# Shaping an antibody against a mannose-6-phosphate receptor domain

The target is one domain of the bovine cation-independent mannose-6-phosphate receptor, which delivers enzymes to lysosomes. The site considered here consists mostly of loops, with a few strand and helix residues.

Target sequence: LLCGVSDGKQRFDLSALARHSELEQNWEAVDGSQREAEKKHFFINICHRVLQTGQARGCPEDAAVCAVDKNGSKNLGRFISSPTREKGNIQLSYSDGDECGGGQKIITNITLMCKPGDLESAPVLTTSRADGCFYEFEWRTAAACVL

Starting antibody variable domains: VH: QVQLVQSGAEVKKPGASVKVSCKAFGYTFTDYYLHWVRQAPGQGLEWVGWINPNSGGTNYAQKFKGRVTMTRDTSISTAYMELSRLRSDDTAVYYCARDSLYDYGAFDIWGQGTMVTVSS VL: DIQMTQSPSSVSASVGDRVTIACRASQSISSYLNWYQQRPGKAPQLLIYAASSLQSGVPSRFSGSGSGTDFTLTINSLQPEDFATYYCQQSYRIPYTFGGGTKLEIK

Predicted structure:
């Protein structure tokens, strides 16, 4: 698996966003549309499974995105495909998550968009499908810019 | 007033079972994980496991798997820990303690403890 | 399992002294380290969470520091009510584990 993509002469590398060491922290997002007692917290890594630390300590071992709420934790997808180019952006598609009904497994897409000079940003949840089988995040970051 | 109130002391013989209760007051019972922690006389603290009161999901320390069962009744805001096939080294004070997964796994509210004595 | 080693196992000190208690994890636990005070016959009470965050209602003479494997609880200007046993606890991975305790006694 690669943590980058090439598109003709353009090269992209997301490795700066990967968290490998237990001295680092997962990327986080919160679904603020829920009441406090029903809020979901999302722990996200790039090109790597989530670190099993802190509030993510109950996450499935191989999840690249993990949702945590009062009901426990769920695997929202594994890093088993390399990033791709999509409409001028970079897409990571994490698949083979937990079962979510009808023989389906959860998929999470992260769309990374170039924002020069900004490595302090965080992913933002943009879609949470009602059947619980699909999640989408957007992320504006310098890491998504052409090399 | 936020508090956890546990059932009274128990004296048991080896081979028996004990079930300790922990009733929550002053907060929404289903919003916080509850843990069980024990302390043998004169010794330190040992984590037994947790329960998510909303889902009923549990996780137990390996040394207790097969002997411990944690349950709850949300209608009365009460958690239970049952320990079976008791032996003398299970003699301890058993605490329930409140945690939210989001608060760094710290136990901010503790029950008063329940002494369980196992003797022949 | 992550082993937590506290030192010293006991310390004798006078009112007004500064006391430092060490806690070491067998592997990195980031900042997921909590400190408790236990008076004889009582349940533990939370003092410090996340290595350095003071629990509400705890006097400012208590402080925590550290990250990774090495952590310290410091009590400045010891008061009579501080004579108790202190435990560290990691919440990084289950099973949660506690240090062996440090008994603080009056000199």
């Amino acid at each position: 698996l690669l943590c980058g993509v090439s598109d003709g002469k353009q090269r992209f590398d997301l490795s700066a966003l990967a968290r490998h060491s237990e001295l680092e922290q997962n990327w986080e997002a919160v679904d603020g549309s829920q009441r406090e007692a029903e809020k979901k917290h999302f722990f996200i890594n790039i090109c790597h499974r989530v670190l099993q630390t802190g509030q993510a300590r109950g996450c499935p071992e191989d999840a690249a995105v993990c949702a945590v709420d009062k009901n426990g934790s769920k695997n929202l997808g594994r890093f088993i495909s390399s990033p791709t180019r999509e409409k001028g952006n970079i897409q990571l598609s994490y698949s083979d998550g937990d079962e979510c009904g009808g023989g389906q497994k959860i998929i999470t897409n992260i769309t990374l968009m170039c924002k020069p000079g900004d490595l302090e940003s965080a992913p933002v949840l943009t879609t949470s499908r009602a059947d619980g089988c699909f999640y989408e995040f957007e992320w504006r970051t310098a890491a998504a810019c052409v090399l | 007033q936020v508090q956890l109130v546990q059932s009274g002391a128990e004296v048991k013989k080896p081979g028996a079972s004990v079930k300790v209760s922990c009733k929550a007051f002053g907060y929404t019972f289903t919003d916080y994980y509850l843990h069980w922690v024990r302390q043998a006389p004169g010794q330190g603290l040992e984590w037994v496991g947790w329960i998510n009161p909303n889902s009923g999901g549990t996780n137990y320390a390996q040394k207790f798997k097969g002997r411990v069962t944690m349950t709850r009744d949300t209608s009365i805001s009460t958690a239970y820990m049952e320990l079976s096939r008791l032996r003398s080294d299970d003699t301890a004070v058993y605490y329930c303690a409140r945690d939210s997964l989001y608060d760094y796994g710290a136990f901010d509210i503790w029950g008063q403890g329940t002494m369980v004595t196992v003797s022949s | 399992d992550i082993q937590m080693t506290q030192s010293p196992s006991s310390v004798s000190a006078s009112v007004g002294d500064r006391v430092t208690i060490a806690c070491r994890a067998s592997q990195s636990i980031s900042s997921y380290l909590n400190w408790y005070q236990q008076r004889p016959g009582k349940a533990p009470q939370l003092l410090i969470y996340a290595a350095s965050s003071l629990q509400s209602g705890v006097p400012s003479r208590f402080s925590g520091s550290g990250s990774g494997t090495d952590f310290t609880l410091t009590i400045n200007s010891l008061q009579p009510e501080d004579f108790a046993t202190y435990y560290c606890q990691q919440s990084y991975r289950i099973p949660y584990t506690f240090g062996g305790g440090t008994k603080l006694e009056i000199k």

All structures and outcomes below are computed, and none has been tested in the laboratory. Residues are numbered sequentially along each chain, not by an antibody convention. Each round makes replacements in the best design so far, the incumbent, and is judged against it. The first incumbent, the starting antibody, cannot be placed on the target with confidence.

## The heavy-chain and light-chain binding loops

What happens when round 1 changes heavy-chain Leu101 to Trp and Asp103 to Ser, two CDR-H3 residues with no assignable contacts? The prediction stays just as poor. Adding an aromatic surface and removing a charge here does not settle the antibody, and neither replacement is kept.

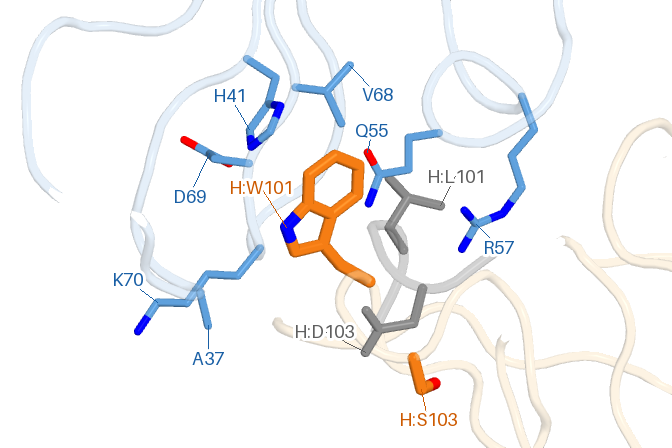
Heavy-chain Leu101 to Trp and Asp103 to Ser, with old side chains in gray, new ones in orange and target residues, including His41, Arg57 and Val68, in blue. In every panel, a dashed line is a polar contact in that particular model; a bond that most other predictions lack is treated as absent in the text.

How does CDR-L1 respond in round 2 to light-chain Ser28 to Tyr and Ser30 to Arg? Neither serine has a known partner. There is no predicted gain: the placement remains uncertain despite the longer side chains, and the starting design stays.

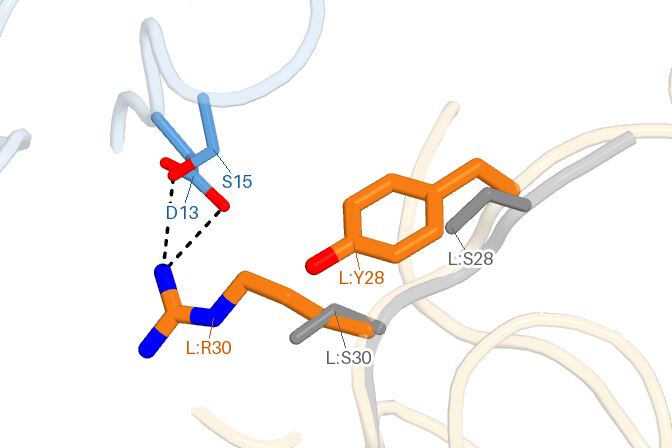
Light-chain Ser28 to Tyr and Ser30 to Arg with target Asp13 and Ser15, the old binder overlaid on the new pose.

What comes of round 3, with heavy-chain Asn59 to Lys in CDR-H2 and Ala106 to Phe in CDR-H3? Again the old residues have no dependable contacts. The predicted result is equally weak, with no settled position on the target, and both replacements are dropped.

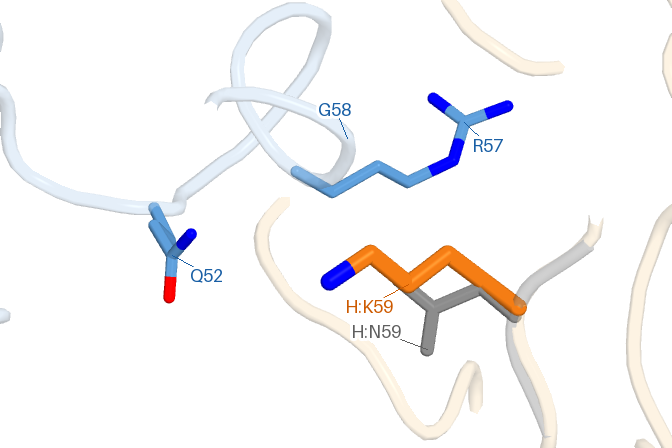
Heavy-chain Asn59 to Lys with target Gln52, Arg57 and Gly58, the old binder overlaid on the new pose.

What if round 4 combines heavy-chain Asn59 to Arg, Leu101 to Trp and Asp103 to Ser with light-chain Arg93 to Lys, all at positions without established partners? Predicted affinity rises sharply, making this the incumbent.

Heavy-chain Arg59 hydrogen-bonds to the backbone of target Cys59. Heavy-chain Trp101 rests against target Gly72 and forms a backbone hydrogen bond to target Arg57, which heavy-chain Ser103 grazes. In CDR-L3, light-chain Lys93 makes a salt bridge with target Glu22. Since the CDR-H3 pair was insufficient in round 1, at least one of the other replacements appears to be needed, perhaps as a second anchor.

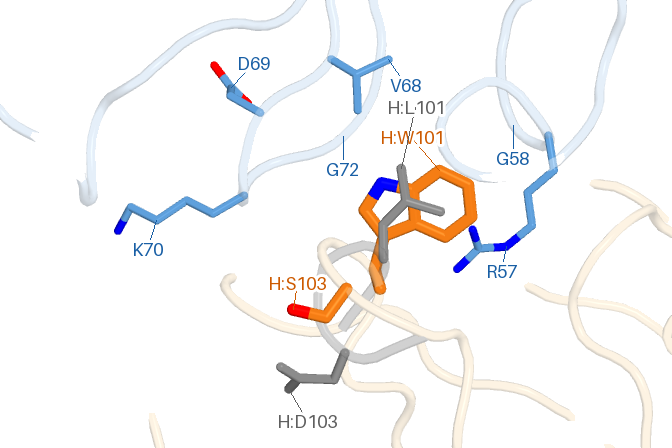
Heavy-chain Leu101 to Trp and Asp103 to Ser with target Arg57, Val68 and Gly72, the old binder overlaid on the new pose.

What follows when round 5 changes only heavy-chain Trp101 to Ser, at the contact with target Arg57 and Gly72? The predicted loss is large, and the antibody no longer has a reliable placement. Serine could offer the same backbone hydrogen bond, so the broad indole ring is probably what matters. Tryptophan stays.

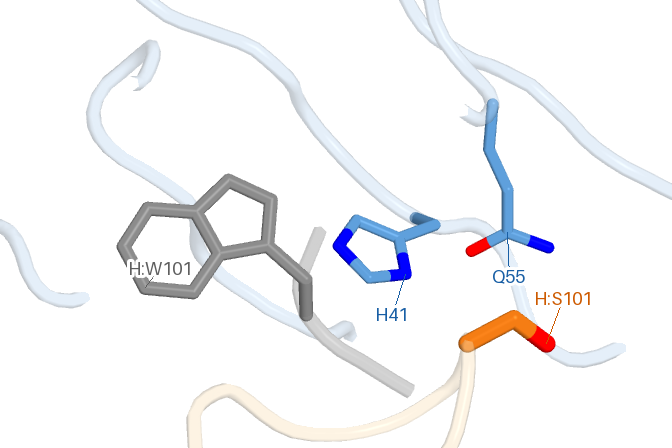
Heavy-chain Trp101 to Ser with target His41 and Gln55, the old binder overlaid on the new pose.

## The light-chain edge and its surroundings

How does round 6 fare with light-chain Ser30 to Arg and Tyr92 to Trp, plus heavy-chain Lys65 to Gln in the framework? Only the tyrosine has steady contacts, lying against target Thr53 and Gly54 and hydrogen-bonding to Gly54, backbone to backbone. The set is predicted to be advantageous and is carried forward.

Light-chain Trp92 keeps those contacts, light-chain Arg30 just reaches target Gln25, and heavy-chain Gln65 has no lasting partner. A wider ring may better cover the backbone that glycine leaves exposed, though its contribution is not isolated.

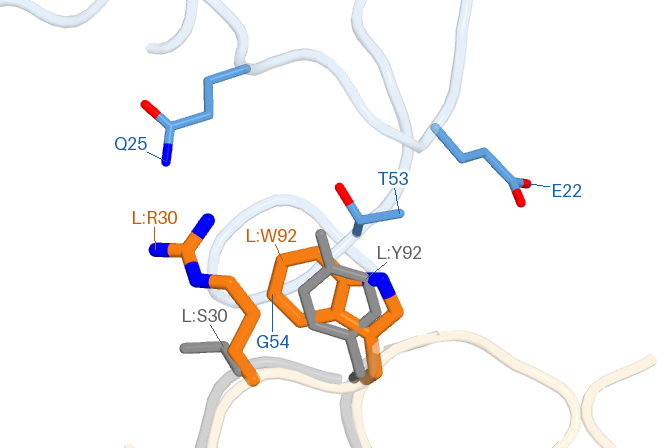
Light-chain Tyr92 to Trp and Ser30 to Arg with target Glu22, Gln25, Thr53 and Gly54.

What is the effect in round 7 of heavy-chain Leu34 to Met, Ser55 to Lys and Ile109 to Ser, with light-chain Ser28 to Tyr? None of the old residues consistently touches the target. Predicted affinity decreases slightly, so the incumbent stands.

Light-chain Tyr28 meets target Leu23, but heavy-chain Lys55 lies near target Lys74, where like charges may repel. Heavy-chain Trp101 also trades its packing on target Val68 for target Ala37. Either could contribute to the small loss.

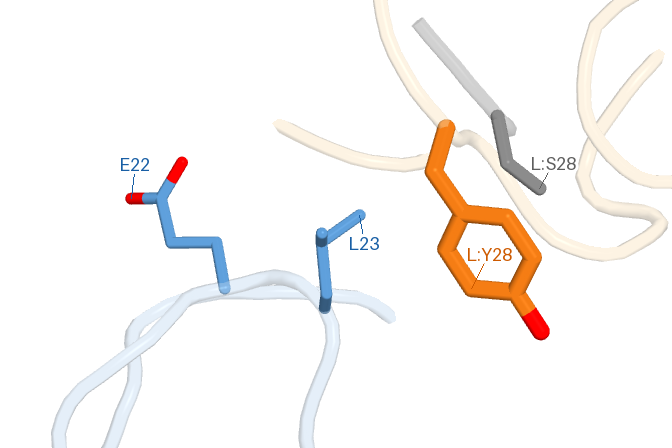
Light-chain Ser28 to Tyr with target Glu22 and Leu23.

## CDR-H3 and the neighboring light-chain loops

What happens when round 8 exchanges similar residues: heavy-chain Trp101 to Tyr, and light-chain Trp92 to Tyr and Lys93 to Arg? On the target, the first now covers Gly58, Val68, Gly72 and Ser73 and bonds to Arg57, the second covers Thr53 and Gly54, and the third pairs with Glu22. The combination is predicted to be severely damaging and is discarded.

No trustworthy placement remains. Light-chain Tyr92 was compatible with a settled complex in round 4, so suspicion falls on the other two, especially heavy-chain position 101, given round 5.

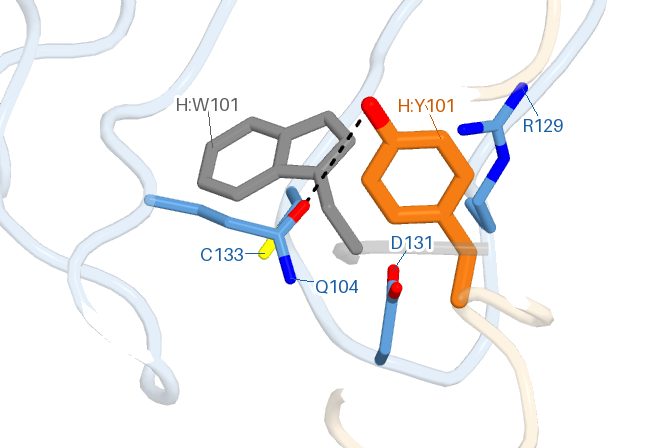
Heavy-chain Trp101 to Tyr with target Gln104, Arg129, Asp131 and Cys133, the old binder overlaid on the new pose.

Where does round 9 lead, with heavy-chain Asp99 to Glu and Ser103 to Thr? Both old residues only brush target Arg57. Predicted affinity falls, and the pair is set aside.

The longer Glu99 reaches that arginine to form a salt bridge, while Thr103 loses touch with the target and heavy-chain Tyr102 leaves target Asp69. Branched threonine may fit the loop poorly, although the two effects cannot be separated. A new salt bridge does not guarantee a better design.

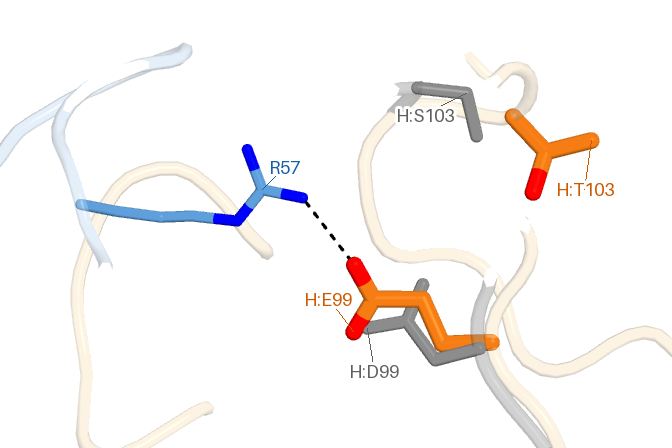
Heavy-chain Asp99 to Glu and Ser103 to Thr with target Arg57.

What does round 10 yield with light-chain Arg24 to Gln, Ser28 to Tyr, Arg30 to Tyr and Lys93 to Arg? The first two have no regular partners, Arg30 grazes target Gln25, and Lys93 pairs with target Glu22. A large predicted loss leaves the incumbent in place.

Locally, little looks amiss: the tyrosines engage target Leu23 and Gln25, and Arg93 keeps the salt bridge. Elsewhere, hydrogen bonds disappear between heavy-chain Arg59 and target Cys59, and between light-chain Ser91 and target Arg57. Added bulk at the edge may shift the antibody away from these central contacts.

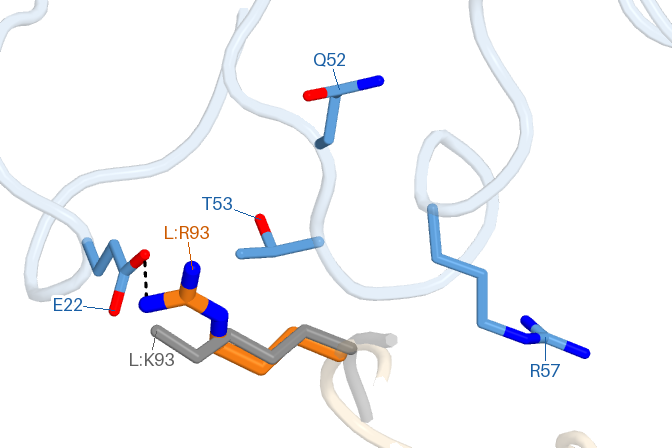
Light-chain Lys93 to Arg with target Glu22, Gln52, Thr53 and Arg57.

How do heavy-chain Leu34 to Met, Asp99 to Glu and Ser100 to Pro combine with light-chain Ser28 to Tyr in round 11? Among the old residues, only Asp99 touches the target, lightly, at Arg57. Predicted affinity increases greatly, and all four enter the incumbent.

Heavy-chain Glu99 forms its salt bridge with target Arg57, and light-chain Tyr28 lies against the hydrophobic target Leu23. Heavy-chain Asn52 and Asn54 gain hydrogen bonds to the backbone of target Lys70. Heavy-chain Pro100, the only replacement not already seen in a losing set, makes no steady contact. It may stiffen CDR-H3 in a useful shape, but the gain belongs to the combination.

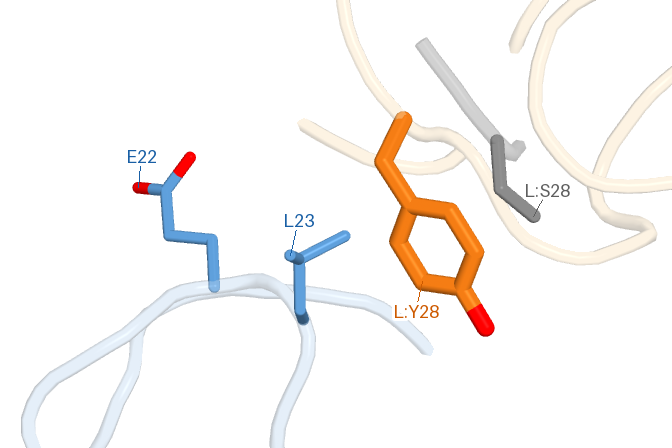
Light-chain Ser28 to Tyr with target Glu22 and Leu23.

## CDR-H2 and the wider interface

What results from round 12, with heavy-chain Ser55 to Asn and Arg59 to Leu, and light-chain Arg30 to Thr and Trp92 to Gln? In that order, the old residues hydrogen-bond to target Asn71, Gly58, Gln25 and Gly54, with the tryptophan also covering Thr53 and Gly54. Predicted affinity falls steeply, and nothing is kept.

Heavy-chain Asn55 preserves its bond, but Leu59, whose side chain cannot hydrogen-bond, loses contact. Light-chain Thr30 only skims target Gln25, and light-chain Gln92 bonds to target Gly54 without packing against it. Losing the arginine's reach and the tryptophan's flat face plausibly accounts for much of the damage.

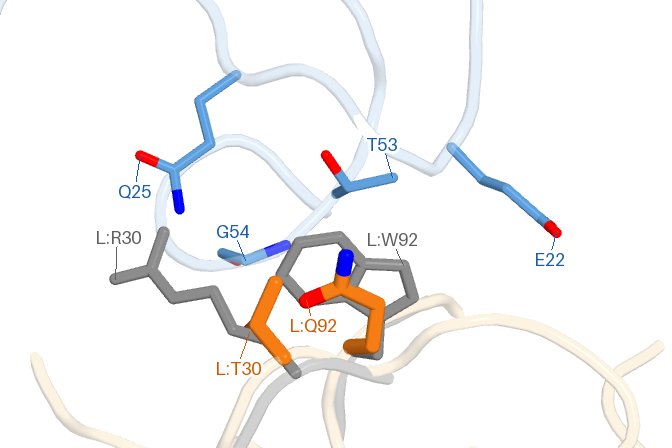
Light-chain Trp92 to Gln and Arg30 to Thr with target Glu22, Gln25, Thr53 and Gly54.

How does the interface respond in round 13 to heavy-chain Asn54 to Leu, Trp101 to Val, Tyr102 to His and Gly105 to Tyr? The asparagine contacts target Lys70 and Asn71, and the tryptophan covers target His41 and Val68 through Lys70. The tyrosine meets target His41, Phe43 and Gln55, while the glycine grazes target Arg57. The set is predicted to be highly damaging, so the incumbent remains.

The antibody can no longer be placed reliably, as in both earlier removals of this tryptophan. That points again to the indole ring, though the other replacements may add to the loss.

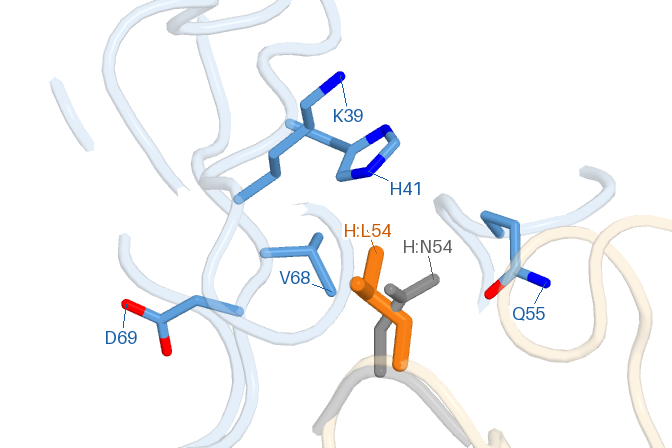
Heavy-chain Asn54 to Leu with target Lys39, His41, Gln55, Val68 and Asp69, the old binder overlaid on the new pose.

What about round 14, with heavy-chain Ser55 to Lys, Ala106 to Phe and Ile109 to Ser, plus light-chain Arg24 to Gln and Ser31 to Asn? Only Ser55 has a steady contact, a hydrogen bond to the backbone of target Asn71. A slight predicted gain makes this the incumbent.

Heavy-chain Lys55 now leans on target Asn71, and the other new residues have no stable partners. Heavy-chain Tyr102 gains packing against target Val68, while light-chain Arg30 loses its bond to target Gln25. These contacts do not clearly explain the gain. Lys55 also featured in round 7's slight loss, so its effect may depend on context.

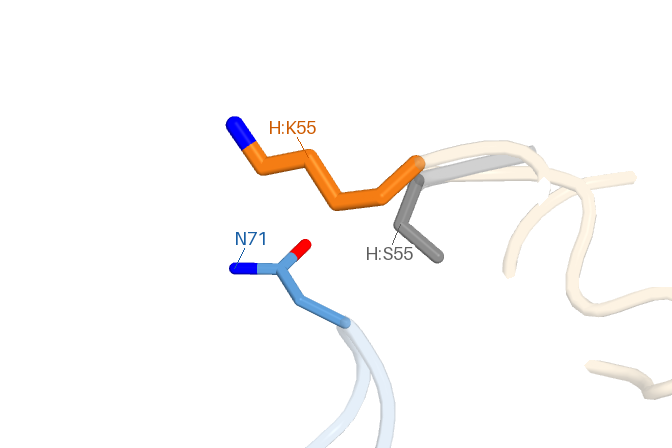
Heavy-chain Ser55 to Lys with target Asn71.

What does heavy-chain Asn52 to Ser do alone in round 15? The asparagine hydrogen-bonds to the backbone of target Lys70. The replacement is predicted to be tolerated, with no clear change, and the incumbent is retained.

Serine bonds to the backbone of target Asn71 instead, and heavy-chain Asn54 rearranges its own bonds. This target loop seems to offer small polar residues nearly equivalent partners.

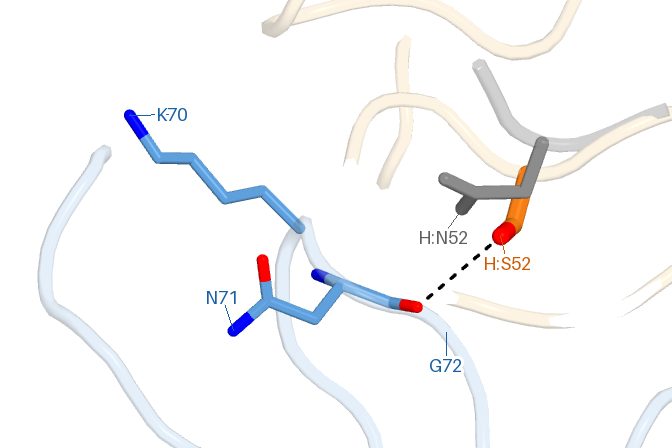
Heavy-chain Asn52 to Ser with target Lys70, Asn71 and Gly72.

## The whole interface

The best design overall comes from round 14 and also carries the replacements of rounds 4, 6 and 11. It shows a large predicted gain over the start, with a confidently modelled interface.

Final sequences: VH: QVQLVQSGAEVKKPGASVKVSCKAFGYTFTDYYMHWVRQAPGQGLEWVGWINPNKGGTRYAQKFQGRVTMTRDTSISTAYMELSRLRSDDTAVYYCAREPWYSYGFFDSWGQGTMVTVSS VL: DIQMTQSPSSVSASVGDRVTIACQASQYIRNYLNWYQQRPGKAPQLLIYAASSLQSGVPSRFSGSGSGTDFTLTINSLQPEDFATYYCQQSWKIPYTFGGGTKLEIK

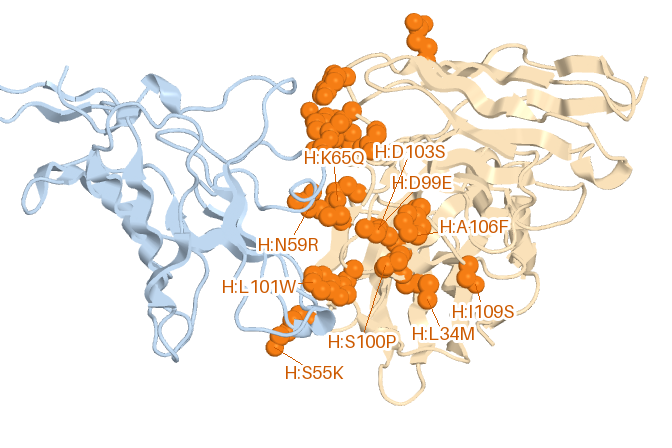
The final complex, with the target in pale blue, the binder in pale orange and side chains that differ from the start as orange spheres.

The predictions favor large aromatic side chains on two patches. The clearest case is heavy-chain Trp101, against target His41, Asp69 and Lys70, with heavy-chain Tyr102 beside it. Light-chain Trp92 covers target Thr53 and Gly54, although its support comes from combined replacements.

Around these rings, the favored designs match charges and satisfy exposed backbone. Target Arg57 receives a salt bridge from heavy-chain Glu99 and hydrogen bonds from light-chain Ser91 and Tyr96. Heavy-chain Arg59 supplies a long hydrogen-bond donor for the backbone of target Gly58 and Cys59, and small polar residues at heavy-chain 52 and 54 suit the target's Lys70 loop. At the edge, light-chain Lys93 pairs with target Glu22 and light-chain Tyr28 covers target Leu23.

The predictions argue most strongly against shrinking heavy-chain Trp101. More tentatively, they disfavor leucine at heavy-chain 59, threonine at heavy-chain 103, glutamine at light-chain 92, and extra contacts at the light-chain edge that come at the expense of central hydrogen bonds.